Q: The target is a winged helix-turn-helix DNA-binding protein: MTDQEILYNAYNDSGVQTNEEVMAMLGWSNDKVRNIKAKLKIRGFIDYTFGSPVKILKPYREVVDTPETFKAQIYREVLEVYMEDFRMQDTFKDRLLVGQEIRMILKCV

The starting design is a 77-residue minibinder: SSYPDQLIDLFEQMFEIFEDAKENGGDAELIFRIVMEMADDVLDDIDAAGDDDNPLHRRIRSYLQRLKPRLIALRNQ

Computed backbone of the complex, before any changes:
Amino acid sequence: MTDQEILYNAYNDSGVQTNEEVMAMLGWSNDKVRNIKAKLKIRGFIDYTFGSPVKILKPYREVVDTPETFKAQIYREVLEVYMEDFRMQDTFKDRLLVGQEIRMILKCV
Amino acid sequence: SSYPDQLIDLFEQMFEIFEDAKENGGDAELIFRIVMEMADDVLDDIDAAGDDDNPLHRRIRSYLQRLKPRLIALRNQ
């Protein structure tokens, strides 16, 4: 684990805020804390100003999408479209036709 | 089969899909909301038609009015 990830996790998971707290937690010098903290800010993972708490801007590691996660998102989007179609039908027969498609999607969610 | 029978069969099949999702880890809450919303949409159409003497409308309304409590009861188990 890199020093940048270690420091990010200290802010995000442990809720430490001051350089002194980080030095005590990680055993780092003040110069090391300042240097690594600045790198996290430049890369857009954190923001801070004098006298303000460190703010987490984004996750350090991107969430890896799986085929199942992507498939579930697609089914929900398709379901929303078909529910709109179901609500807009003028006849019970046309509702039935759209309703059969909705039933097939519900099996997949 | 007739249109009312086909509609009733559709809703019974979706009730079974809801049951299966509860047991097997599907999105049962989404299925519940969708089926309840579809039932309400059909009931609203029957009410808007204002044809209370239509035997097809009475049959569908009677079925859906009984289905909704069945869905709620199963959701709460």
């Amino acid at each position: 684990m890199t020093d940048q990830e270690i420091l990010y996790n200290a802010y995000n998971d442990s809720g430490v805020q001051t350089n002194e707290e980080v030095m005590a937690m990680l055993g780092w010098s003040n110069d090391k804390v300042r240097n690594i903290k600045a790198k996290l800010k430049i890369r857009g993972f954190i923001d801070y100003t004098f006298g303000s708490p460190v703010k987490i801007l984004k996750p350090y590691r991107e969430v890896v999408d799986t085929p199942e996660t992507f498939k579930a998102q697609i089914y929900r989007e398709v379901l929303e479209v078909y529910m709109e179609d179901f609500r807009m039908q003028d006849t019970f027969k046309d509702r039935l036709l759209v309703g059969q498609e909705i039933r097939m999607i519900l099996k997949c969610v | 089969s007739s249109y009312p029978d086909q509609l009733i069969d559709l809703f019974e099949q979706m009730f079974e899909i809801f049951e299966d999702a509860k047991e097997n880890g599907g999105d049962a809450e989404l299925i519940f909301r969708i089926v309840m919303e579809m039932a309400d949409d059909v009931l609203d159409d029957i009410d808007a038609a204002g044809d209370d003497d239509n035997p097809l409308h009475r049959r569908i309304r009677s079925y859906l009015q009984r289905l909704k409590p069945r869905l709620i009861a199963l959701r709460n188990q």

What is the site like?

A: It is mostly helical. The target's Leu79, Met83, Phe86, Phe92, Leu96, Ile102, Leu106 and Val109 offer hydrophobic surface among the positive charges of Arg76, Arg87, Arg95 and Arg103. The binder covers it mainly with helices 1 and 2. Every structure and binding outcome here is computed, not measured.

Q: Each round edits the baseline, the best design so far. Does M38L, in helix 2, leave binding unchanged?

A: Met38 rests against the target's Met83, Phe86 and Ile102, and with the edit, predicted binding goes down. Leucine reaches the same partners, though binder Asp45 leaves target Phe92. Flexible methionine may fit better than a branched side chain, and it stays.

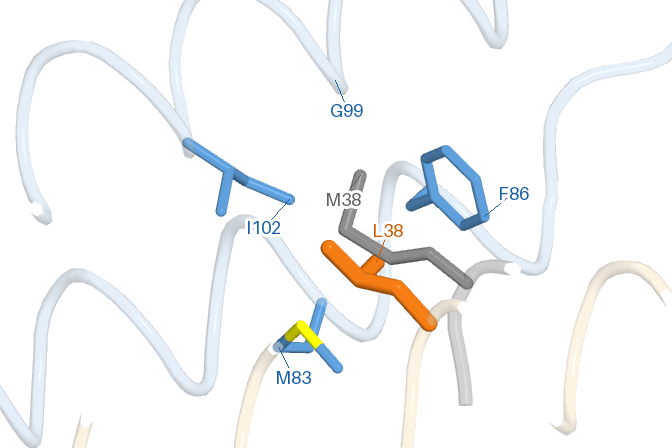
M38L beside target Met83, Phe86, Gly99 and Ile102, with the old side chain gray, the new one orange and target residues blue. Here and below, any dashes link polar atoms that lie close in one sampled model; a bond that most other predictions lack is treated as absent in the text.

Q: How would you characterise the outcome of E37D?

A: Glu37, in helix 2, forms a salt bridge with target Arg87. Modelled binding is unchanged. Aspartate keeps the bridge, so either length of acid seems to serve. The baseline retains glutamate.

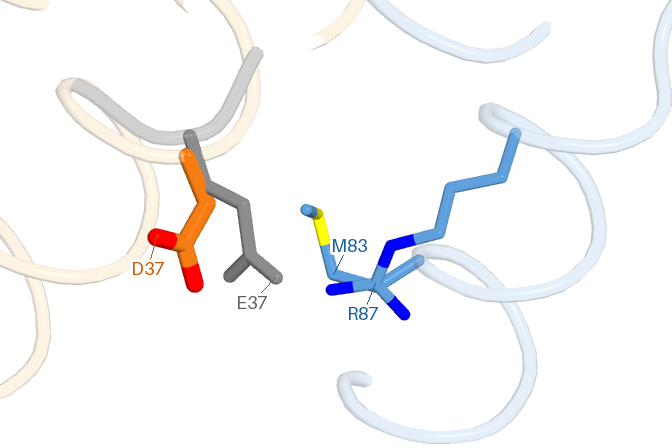
E37D with target Met83 and Arg87.

Q: Does L30A improve binding, or is it a liability?

A: Leu30, in helix 2, lies against the target's Arg76, Leu79 and Val109. The edit is a predicted liability. Alanine holds no lasting contact, probably because a methyl group cannot span the gap, so leucine stays.

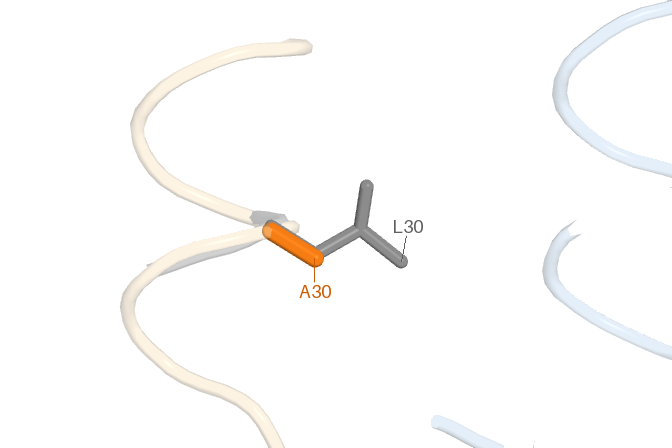
L30A, with the old binder laid onto the new pose and no target residue near enough to draw.

Q: Does Q13D reduce the binder's affinity for the target?

A: Gln13, in helix 1, leans on target Arg103 and hydrogen-bonds to it. The edit leaves expected affinity about as it is and is not kept. Aspartate still touches the arginine without the hydrogen bond; their opposite charges may compensate.

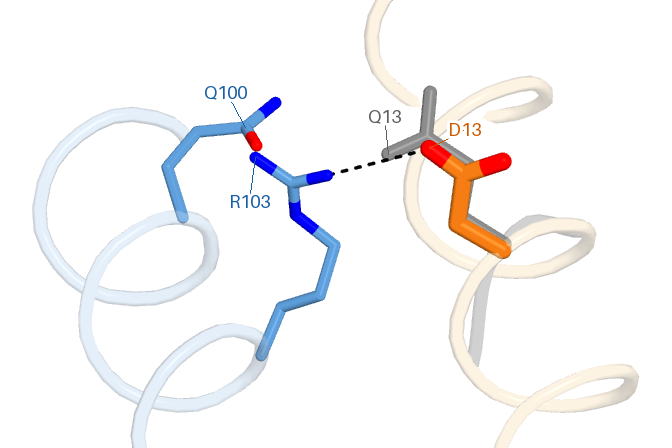
Q13D with target Gln100 and Arg103.

Q: Is binding unchanged by I34T?

A: Ile34, in helix 2, meets the target's Leu79, Met83 and Leu106. With threonine, predicted binding goes up, making this the new baseline. The smaller, more polar residue keeps Met83 and Leu106 but gives up Leu79. The contacts don't explain the gain.

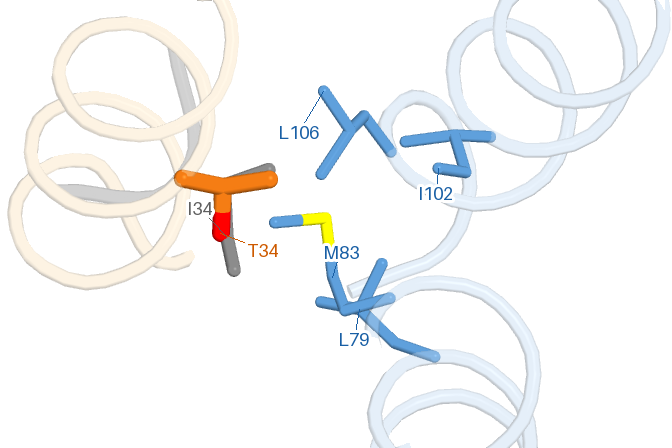
I34T among target Leu79, Met83, Ile102 and Leu106.

Q: Characterise the binding outcome of D41L.

A: In this baseline, Asp41 of helix 2 touches target Phe86 and forms a salt bridge with target Arg95. The prediction is greatly improved binding. Leucine gives up the bridge and settles against the target's Phe86 and Arg87, while binder Leu7 gains contact with target Leu96. An aromatic ring and an arginine's hydrocarbon stem probably suit leucine better than a carboxylate, which is costly to shield from water. The baseline becomes I34T/D41L.

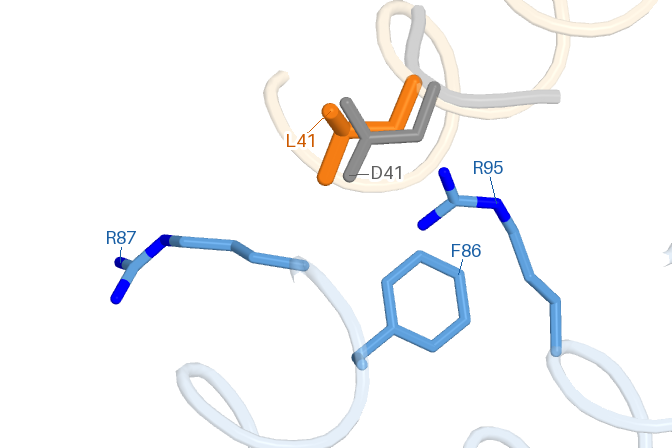
D41L with target Phe86, Arg87 and Arg95.

Q: On that baseline, is Q13D an improvement or a liability?

A: Binder Gln13 still hydrogen-bonds to target Arg103, and the edit is computed to be neutral. Aspartate again keeps the contact without the bond, suggesting that the bond is dispensable. The baseline stands.

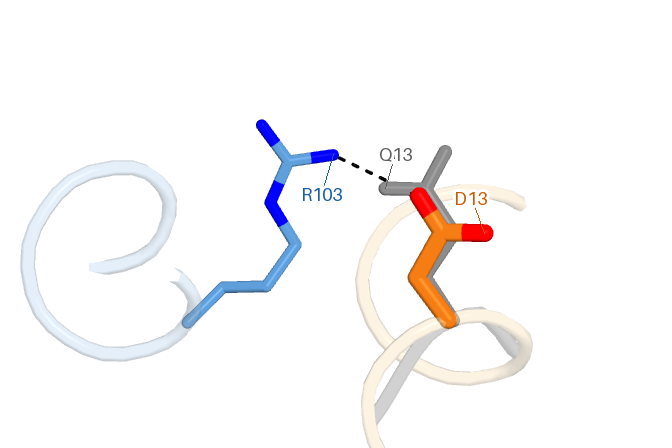
Q13D beside target Arg103.

Q: Does I31F reduce affinity?

A: Ile31, in helix 2, sits against the target's Leu106 and Val109. The edit does reduce predicted affinity and is dropped. Phenylalanine keeps both partners, but binder Asp27 and Leu30 lose Val109, including Asp27's backbone hydrogen bond. The bulky ring may push that end of the target away.

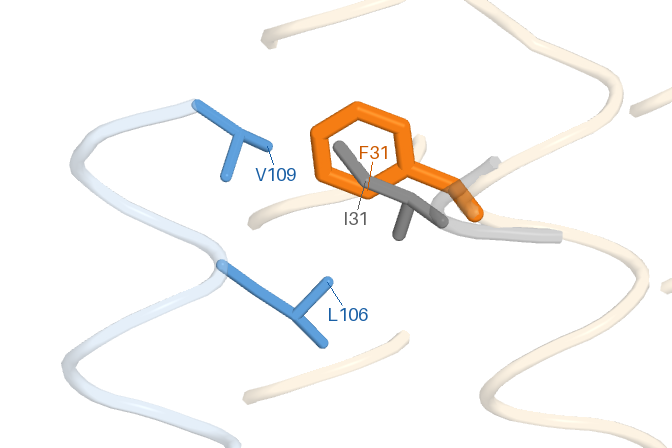
I31F with target Leu106 and Val109.

Q: Does I60L leave binding unchanged?

A: Ile60, in helix 3, has no consistent contact with the target. With leucine, modelled binding goes up. Leu60 reaches target Phe92, as does binder Pro4, while binder Val42 leaves it. Binder Tyr3 also gains the target's Lys93 and Leu96. Moving the side chain's branch point may let the binder close more snugly around the ring. The baseline is now I34T/D41L/I60L.

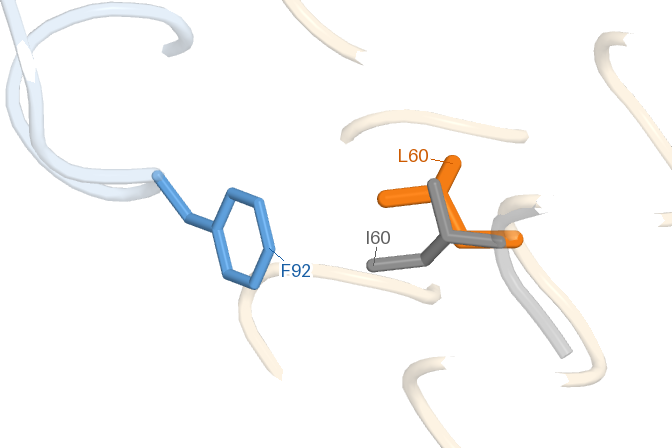
I60L with target Phe92.

Q: What is the outcome of M14D?

A: Met14, in helix 1, lies along the target's Arg103 and Leu106. Predicted binding is unchanged, so methionine stays. Aspartate only grazes those residues; attraction to the arginine might offset the lost packing, or the packing may matter little.

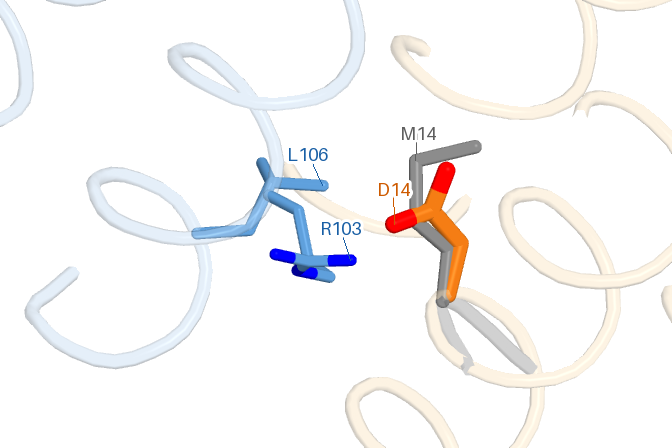
M14D with target Arg103 and Leu106.

Q: Does I72T help, or is it a liability?

A: Ile72, in helix 3, makes no regular target contact. The edit is neutral in the prediction and is not adopted. Threonine also stays off the target, which likely explains the result.

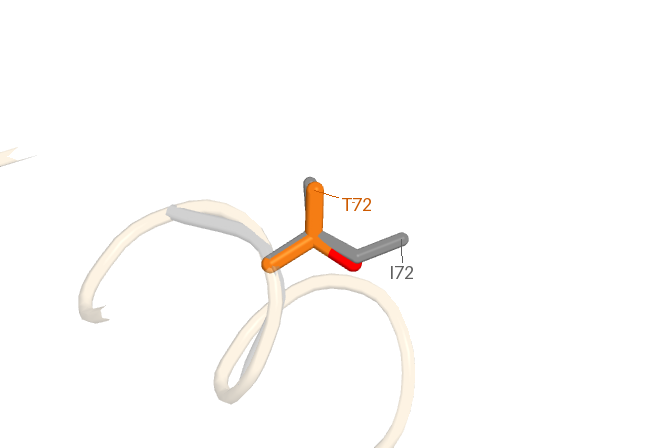
I72T, with the old binder overlaid on the new pose and no target residue close enough to show.

Q: Does Y3P lower affinity?

A: Tyr3, at the start of helix 1, touches the target's Phe92, Lys93 and Leu96. Expected affinity stays about as it is. Proline keeps only Phe92, and binder Leu7 loses target Arg95, so those other contacts seem to add little. Proline is also generally tolerated in a helix's first turn. The baseline keeps tyrosine.

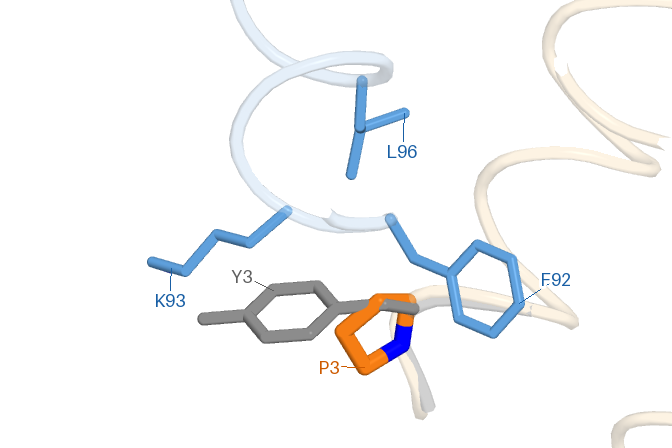
Y3P with target Phe92, Lys93 and Leu96.

Q: Is binding the same after L7E?

A: Leu7, in helix 1, nestles against the target's Phe92, Arg95 and Leu96. Predicted binding goes down. Glutamate merely brushes Leu96, binder Pro4 and Leu60 come away from Phe92, and binder Glu37 loses its packing against target Arg87. A charge probably unsettles the hydrophobic cluster, despite the arginine nearby. Leucine stays.

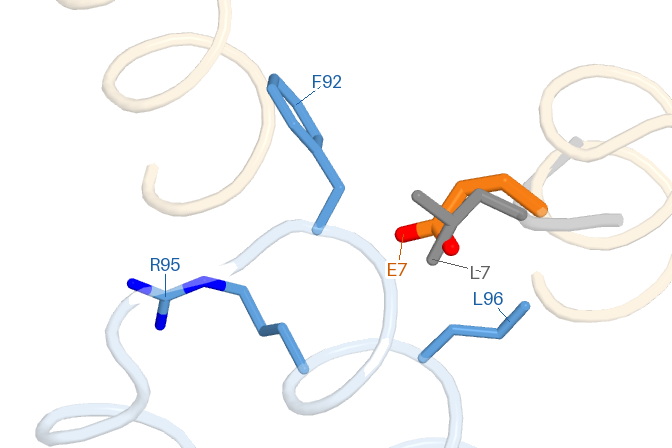
L7E with target Phe92, Arg95 and Leu96.

Q: Characterise the round with V35M.

A: Val35, in helix 2, only skims target Leu106. Computed binding is unchanged. Methionine, though longer, finds no lasting contact, suggesting that this position is peripheral. The edit is not carried forward.

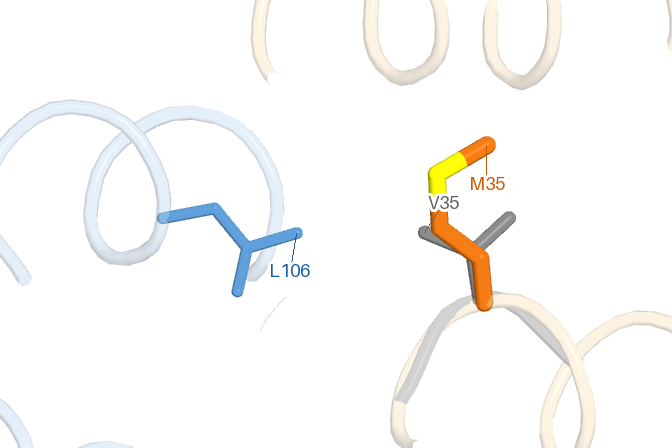
V35M with target Leu106.

Q: Does Q6A improve binding or harm it?

A: Gln6, in helix 1, rests on target Leu96. The edit is predicted to do neither. Alanine still touches Leu96, so the amide probably contributes little. The baseline stands.

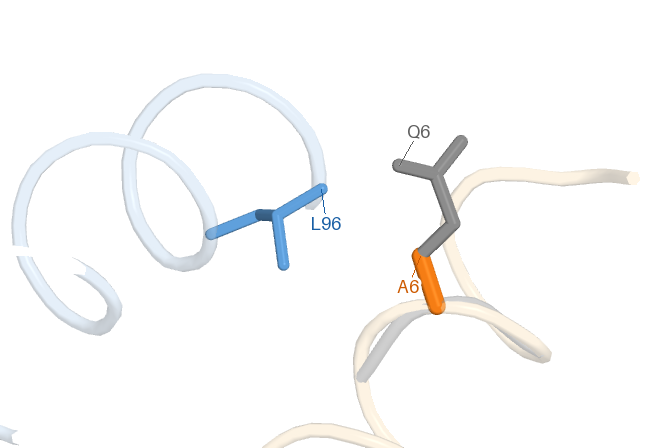
Q6A beside target Leu96.

Q: Does Y3R reduce affinity?

A: Binder Tyr3 again starts against the target's Phe92, Lys93 and Leu96. Modelled affinity is left about as it is, and tyrosine stays. Arginine keeps Phe92 and Lys93, putting like charges close together, and binder Leu7 loses target Arg95. As with proline, the position appears tolerant.

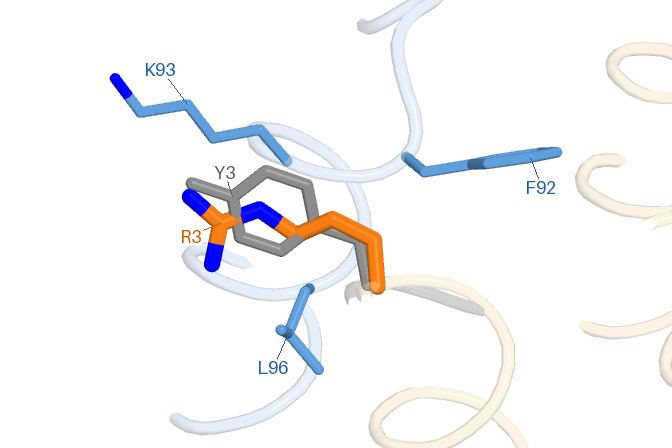
Y3R with target Phe92, Lys93 and Leu96.

Q: Does H57I leave binding unchanged?

A: His57, in helix 3, touches target Phe92. Predicted binding is indeed unchanged. Isoleucine keeps that contact, while binder Tyr3 and Asp45 lose theirs with the ring, which may remain well enough covered. The edit is not kept.

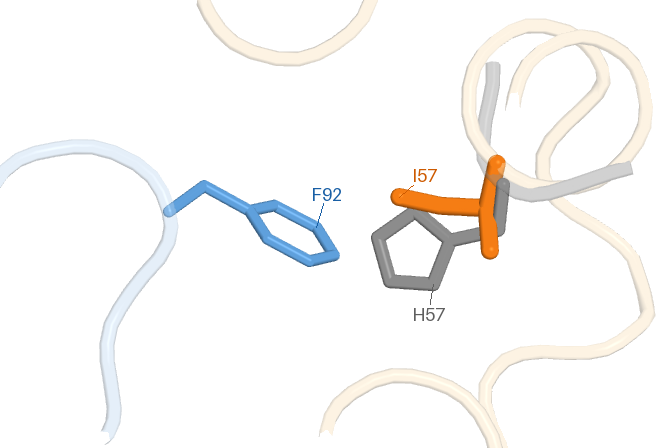
H57I beside target Phe92, with the old binder laid onto the new pose.

Q: Which variant ranks highest overall?

A: I34T/D41L/I60L, which has a confidently modelled interface and is predicted to bind far better than the start. Its sequence is: SSYPDQLIDLFEQMFEIFEDAKENGGDAELIFRTVMEMADLVLDDIDAAGDDDNPLHRRLRSYLQRLKPRLIALRNQ

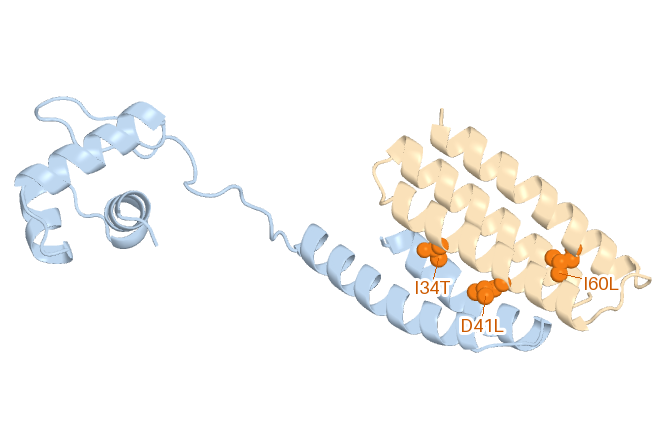
The whole final complex, with the target pale blue, the binder pale orange and side chains that differ from the start as orange spheres.

Q: What does this target want from a binder?

A: The predictions favor hydrophobic cover for its aromatic rings. Leucine at binder position 41, against target Phe86, gives the largest gain even at the price of a salt bridge. Leucines at binder positions 7 and 60 suit the cluster around target Phe92.

Along binder helix 2, fit seems to matter more than bulk. The predictions prefer leucine at 30 to reach target Leu79 and Val109, isoleucine at 31 and threonine at 34 against target Leu106, and methionine at 38 among target Met83, Phe86 and Ile102. Either acid at 37 pairs with target Arg87, and binder positions 3, 6, 13, 14, 35, 57 and 72 tolerate the edits tried.

For predicted binding, the things to avoid in the binder are an acid at 7 or 41, a side chain as short as alanine at 30, a bulky ring at 31, and leucine in place of methionine at 38.